The target is tRNA-specific 2-thiouridylase from Eubacteriales.

Target sequence: MDGFNTFEKQDKVLLGLNSGSDAAAAMRILQQQGFAVQTFTAEHEVTPAGLLQLLADKAAELDCAFIATGHYARIEVDGEGLSHLLPAADTEADQSAALAGLPQEVLAKLVLPLGEFTKAEVAEMLADTAE

Starting minibinder sequence: GLNVFGDLEGFKEKVKIMKKNAEKIVEDEEKKEEIIKILDEIEELLNKEELTKEDKRRIKKLARRLIKIAVKAFPKDRKFAYSWLKFLLLVLSQ

Folding the sequences together gives this model.
């Protein structure tokens, strides 16, 4: 009960749908975690890092506390409170290098729900829920 | 995916980081003390030479309790709430 109240009031996330990410799986995981998910698609071609910067700008306009994509990489917060981009658990799917160079302001808002899963696990998630 | 019980050194390091995060960010002293006590219990269990099935079940119970307390303890800095929720849900799934 408390989790529902906590997330519906505070944790709106802007999910980017562009550029070689598994956005459908990301959407489902974010919803299962209790986020209100709003979507965004850039109208022009963007790099993964460019998409995330655009999402950060848009999230401020839309009052979204978080930004997300379906990229395979992890965000971890260290003991000093800084956010770090780390390789995905699935090293062959890993997209962390494509996201390099993002400033703390962006990383601190970034949610990457697929980073702890393999492509195979993600495919199973989508197959199970598509029915 | 990540196997948290398969990497106990990584699990212990995450717990240490979580304690540092709570000490720095949680303003409510009563909630902070409760969070630290739970994390100390988890760390103590993880330091045993052999992690039994009962130990894992206890860690999962403590993780569920942390989800309920810690998400509320970080109302302004949502990156910690998400970081903790993600990790603790991963623990519960194993």
């Amino acid at each position: 009960m408390d989790g529902f109240n906590t997330f519906e009031k505070q944790d709106k996330v802007l999910l980017g749908l562009n550029s070689g990410s598994d956005a459908a799986a990301a959407m489902r995981i974010l919803q299962q975690q209790g986020f209100a998910v709003q979507t965004f698609t850039a109208e022009h071609e963007v790099t993964p890092a460019g998409l995330l910067q655009l999402l950060a700008d848009k999230a401020a306009e839309l009052d979204c506390a978080f930004i997300a994509t379906g990229h395979y990489a992890r965000i971890e917060v260290d003991g000093e409170g800084l956010s770090h981009l780390l390789p995905a658990a699935d090293t062959e799917a890993d997209q962390s290098a494509a996201l390099a160079g993002l400033p703390q302001e962006v990383l601190a808002k970034l949610v990457l729900p697929l980073g702890e899963f393999t492509k195979a696990e993600v495919a199973e998630m989508l197959a199970d829920t598509a029915e | 995916g990540l196997n948290v019980f398969g990497d106990l050194e990584g699990f212990k390091e995450k717990v240490k980081i979580m304690k540092k995060n709570a000490e720095k960010i949680v303003e409510d002293e009563e909630k902070k003390e409760e969070i630290i006590k739970i994390l100390d219990e988890i760390e103590e269990l993880l330091n045993k030479e052999e992690l039994t099935k009962e130990d894992k079940r206890r860690i999962k119970k403590l993780a569920r309790r942390l989800i309920k307390i810690a998400v509320k303890a970080f109302p302004k800095d949502r990156k910690f709430a998400y970081s903790w929720l993600k990790f603790l849900l991963l623990v519960l799934s194993q």

Every structure and every effect on binding described here is a computational prediction, not a measurement.

The first step mutates leucine 90 to phenylalanine in binder helix 4, where the leucine just grazes target Glu116. Predicted affinity is far lower, so the starting design remains the reference. No reliable binding mode emerges; perhaps the ring is too bulky here.

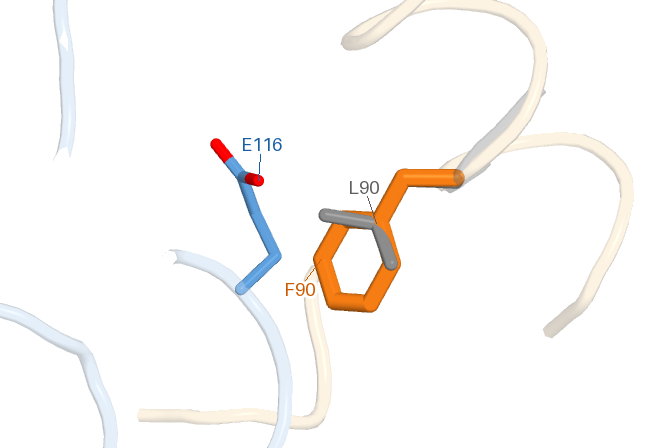
Leucine 90 to phenylalanine near target Glu116, overlaid on the reference pose, with the old side chain gray, the new one orange and the target blue. Here and below, any dashes link polar atoms that lie close in one sampled model; the text counts only contacts that most of the models share.

Next comes arginine 78 to tryptophan, at a helix 4 residue that forms a salt bridge with target Asp11 and rests against target Phe66. The variant underperforms badly in silico. It cannot be placed with confidence, plausibly because an indole cannot replace the charge pair.

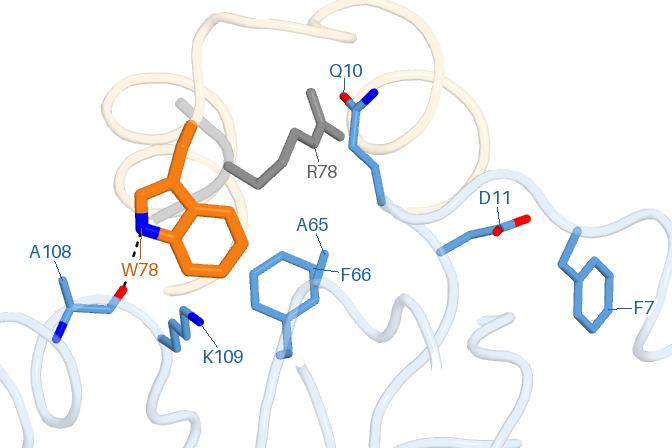
Arginine 78 to tryptophan, with target Phe7, Asp11 and Phe66.

In helix 1, isoleucine 17 to methionine alters a side chain lying against target Asp78. This is a much poorer predicted binder. Its pose is uncertain, and flexible methionine may pack less snugly than branched isoleucine.

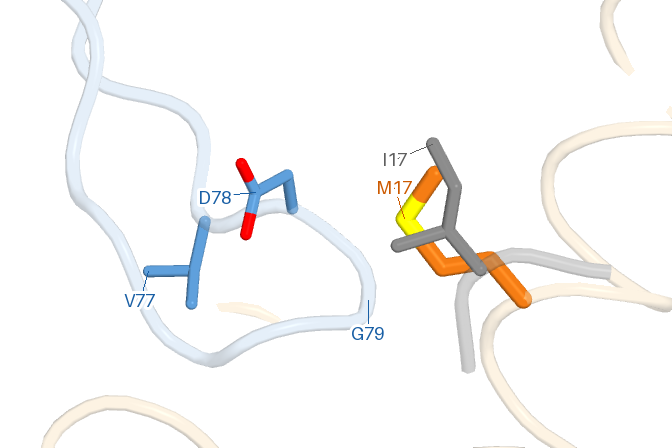
Isoleucine 17 to methionine, with target Val77, Asp78 and Gly79.

Lysine 86 to asparagine changes a helix 4 residue that hydrogen-bonds to the backbone of target Ile75 and lies along target Glu116, forming a salt bridge. Predicted affinity is lower. No convincing complex forms, probably because a short, neutral amide lacks both the reach and the charge.

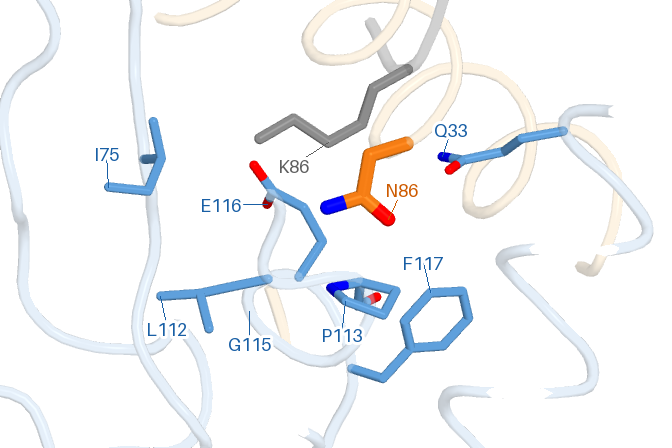
Lysine 86 to asparagine, with target Ile75 and Glu116.

Lysine 86 to leucine tests the same contacts with a hydrophobic side chain. It underperforms in silico by a wide margin. The pose is again unresolved, and the two results together suggest that this site needs the lysine's charged amino group.

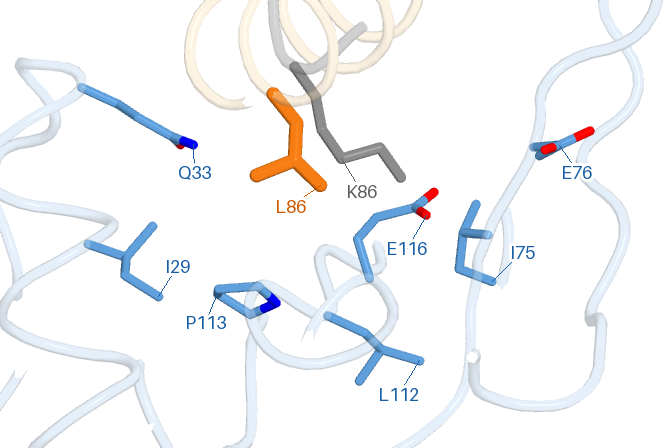
Lysine 86 to leucine, with target Ile75, Glu76 and Glu116.

Also in helix 4, lysine 79 to glutamate replaces a residue that hydrogen-bonds to the backbone of target Gly81 and touches target Ala108. The result is a far poorer predicted binder. There is no dependable pose to inspect, but a carboxylate would be expected to repel the backbone carbonyls that lysine can engage.

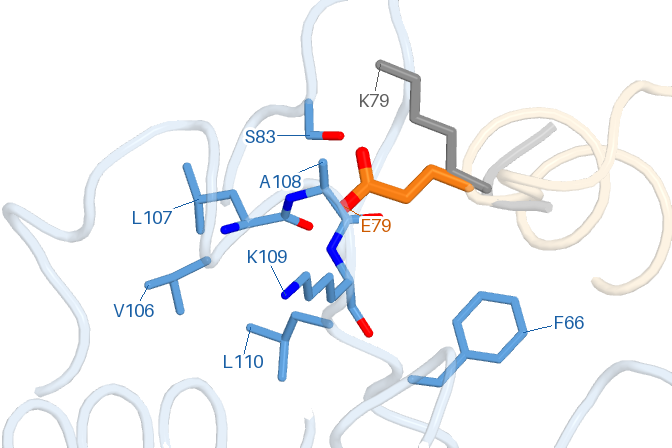
Lysine 79 to glutamate, overlaid on the reference pose, with target Phe66, Ser83 and Ala108.

Valine 71 to proline changes a helix 3 residue that sits against target Thr6. The variant outperforms the reference in silico and takes its place. Pro71 keeps the same partner, so the contacts do not explain the gain; its ring may favor a useful local backbone shape.

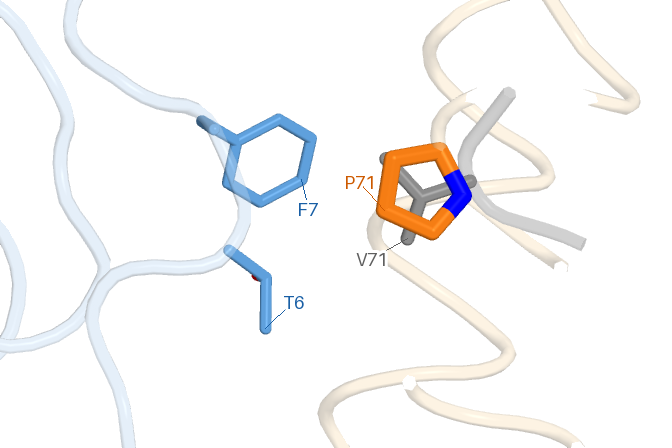
Valine 71 to proline, with target Thr6 and Phe7.

With Pro71 carried forward, the next step is leucine 89 to asparagine, at a helix 4 position with no persistent target contact. Predicted affinity is much lower. The binder finds no clear pose, and no lost interface contact accounts for this, although asparagine generally supports a helix less well than leucine.

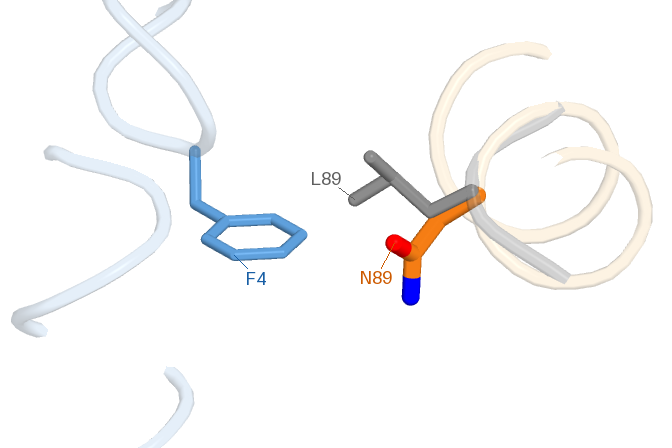
Leucine 89 to asparagine, overlaid on the reference pose, with target Phe4.

Glycine 1 to serine adds a side chain at the binder's N-terminus, which in this reference only brushes target Ala89. The mutation underperforms heavily in silico. The complex is poorly defined, and so faint an original contact offers little explanation.

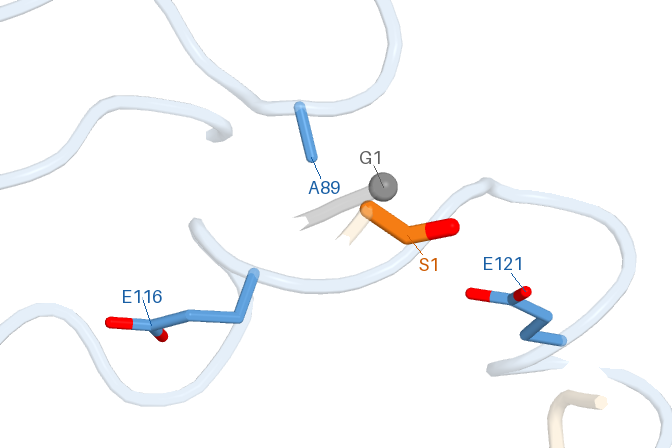
Glycine 1 to serine, with target Ala89, Glu116 and Glu121.

Lysine 79 to threonine revisits the helix 4 contact with target Gly81 and Ala108. It gives a much poorer predicted binder. No trustworthy pose results, which suggests that avoiding negative charge is not enough and that lysine's length or positive charge matters.

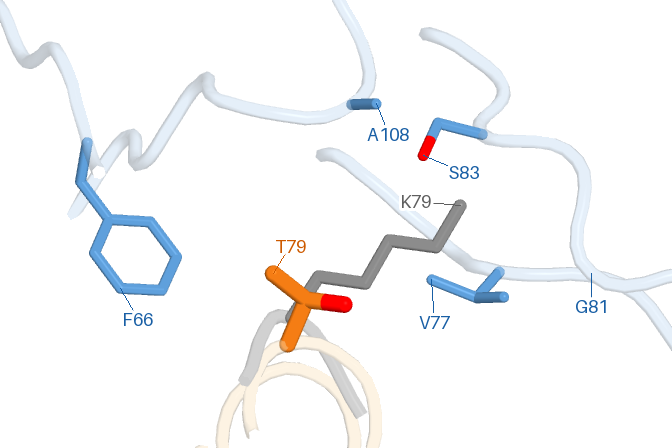
Lysine 79 to threonine, overlaid on the reference pose, with target Gly81, Ser83 and Ala108.

Serine 83 to threonine adds a methyl group where helix 4 lightly meets target Val77. Predicted affinity is lower. Yet Thr83 now packs against that valine, and binder Pro71 reaches target Phe7. The cost of a beta-branched residue within a helix may outweigh the extra contact.

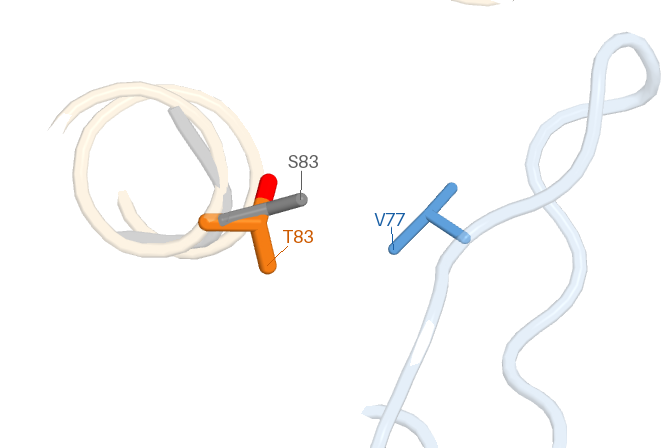
Serine 83 to threonine, with target Val77.

The next step combines isoleucine 38 to threonine, lysine 79 to tyrosine and lysine 86 to serine. Binder Ile38, in helix 2, has no lasting target contact, while the lysines engage target Gly81, Ala108, Ile75 and Glu116. The combination strongly underperforms in silico. Its placement is unreliable; losing both lysines is a likely cause, though the effects cannot be separated.

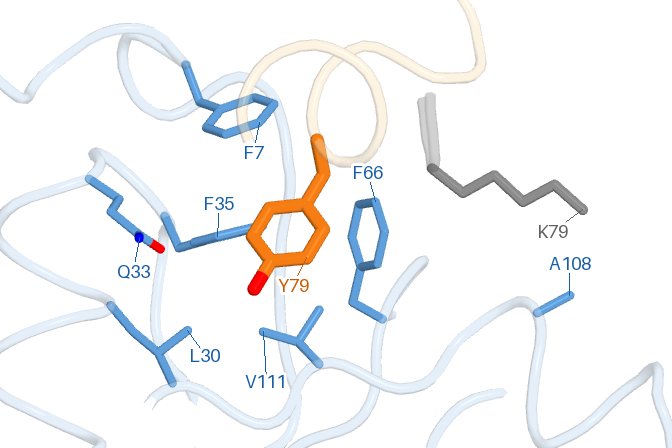
Lysine 79 to tyrosine, overlaid on the reference pose, with target Phe35, Phe66 and Ala108.

Isoleucine 25 to phenylalanine enlarges a helix 1 residue that makes no consistent contact with the target. Predicted affinity is far higher, and this becomes the reference. Phe25 lies against target Glu80 and Gly81. The ring probably spans a gap that isoleucine cannot, covering loop backbone left accessible by the glycine.

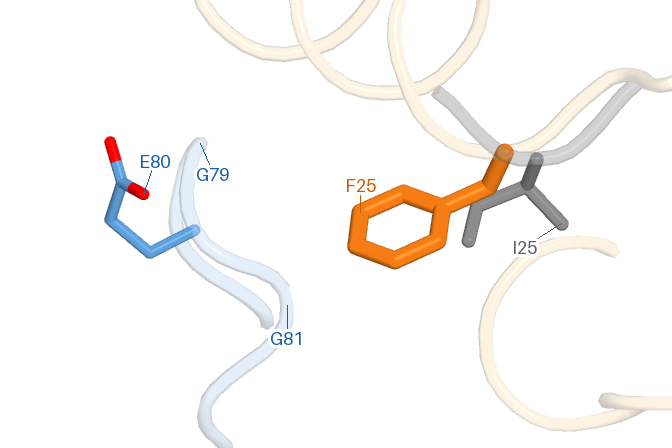
Isoleucine 25 to phenylalanine, with target Gly79, Glu80 and Gly81.

Three mutations then come together: glycine 1 to serine, phenylalanine 80 to isoleucine and leucine 89 to asparagine. In this reference, binder Gly1 hydrogen-bonds through its backbone to target Glu121, Phe80 in helix 4 covers target Val77 and Gly81, and binder Leu89 has no stable target partner. The variant is a better predicted binder, and all three are carried forward.

Ser1 hydrogen-bonds to target Glu121, while Ile80 only skims the surface the ring covered. Asn89 meets target Met1 and Asp2, hydrogen-bonding to the latter's backbone. Elsewhere, binder Asn21, Ile67 and Pro71 gain contacts with target Gly79, Asp2 and Phe7, respectively, and binder Leu2 loses its packing against target Glu116. Binder Lys79 trades its earlier contacts for hydrogen bonds to target Ser83 and the backbone of Leu107, Ala108 and Leu110. No single mutation can take the credit. Ser1 and Asn89 each lower predicted affinity alone in an earlier reference, so their effects appear to depend on context.

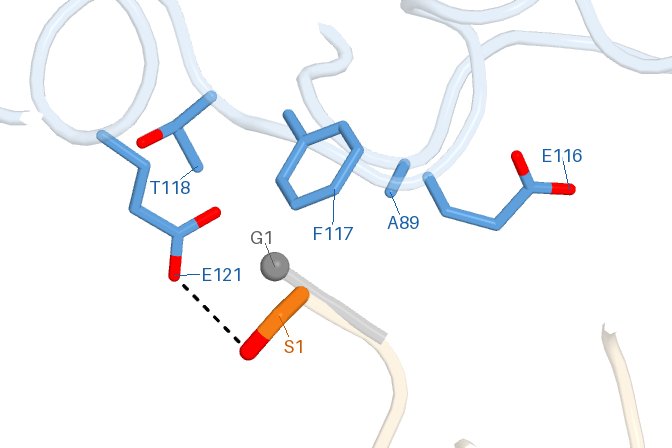
Glycine 1 to serine, with target Ala89, Thr118 and Glu121.

Isoleucine 67 to tyrosine alters the helix 3 residue now touching target Asp2. Predicted affinity is essentially unchanged, and the reference keeps isoleucine. Tyr67 hydrogen-bonds to the backbone of target Asp2 and leans on target Phe4, and binder Lys86 gains a salt bridge with target Glu76. However, binder Asn89 releases target Asp2 and binder Leu85 leaves target Gly3, so gains and losses plausibly cancel.

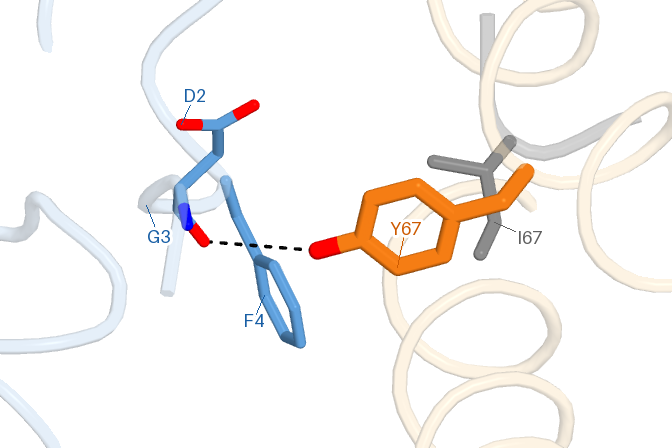
Isoleucine 67 to tyrosine, with target Asp2, Gly3 and Phe4.

Another step joins asparagine 21 to lysine, lysine 79 to phenylalanine and alanine 81 to tyrosine. In helix 1, Asn21 hydrogen-bonds to the backbone of target Asp78 and Gly79; in helix 4, Lys79 holds its hydrogen-bond network and Ala81 abuts target Phe7. This variant underperforms severely in silico. It has no credible pose, and lost hydrogen bonds and crowding by the new rings could both contribute.

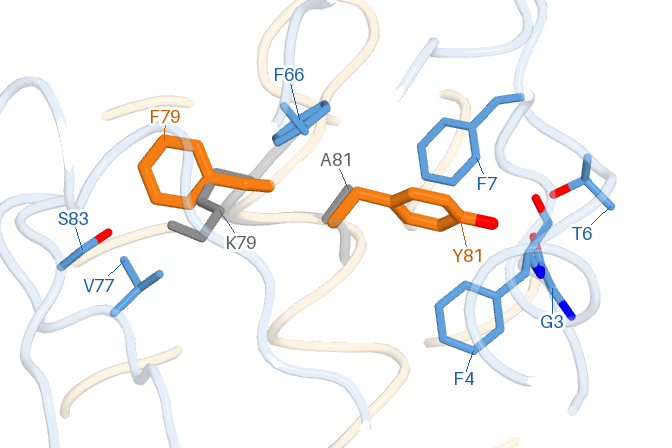
Lysine 79 to phenylalanine and alanine 81 to tyrosine, overlaid on the reference pose, with target Phe7, Phe66 and Ser83.

The best design overall carries Ser1, Phe25, Pro71, Ile80 and Asn89, and its predicted affinity is far higher than that of the starting design.

Final sequence: SLNVFGDLEGFKEKVKIMKKNAEKFVEDEEKKEEIIKILDEIEELLNKEELTKEDKRRIKKLARRLIKIAPKAFPKDRKIAYSWLKFLNLVLSQ

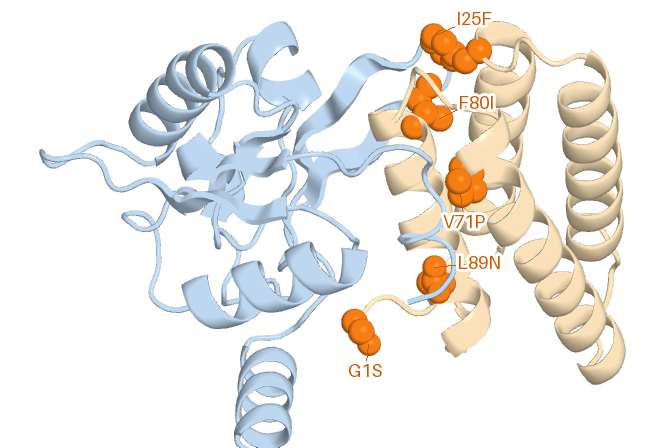
The final complex, with the target pale blue, the binder pale orange and side chains that differ from the start as orange spheres.

Against this target, the predictions favor long, positively charged side chains on binder helix 4: Arg78 for target Asp11, Lys79 for the backbone around target Ala108, and Lys86 for target Ile75 and Glu116. Beside them, binder Ala81, Tyr82 and Leu85 pack around target Phe7, as does proline at position 71. Along the target's Asp78 to Gly81 stretch, the favored binder offers branched Ile17, hydrogen-bonding Asn21 and an aromatic ring at position 25. Binder Ser1, Ile80 and Asn89 are supported only as a set, in the presence of Phe25. The predictions disfavor neutralizing or reversing the helix 4 charges, as well as methionine at 17, threonine at 83 and phenylalanine at 90.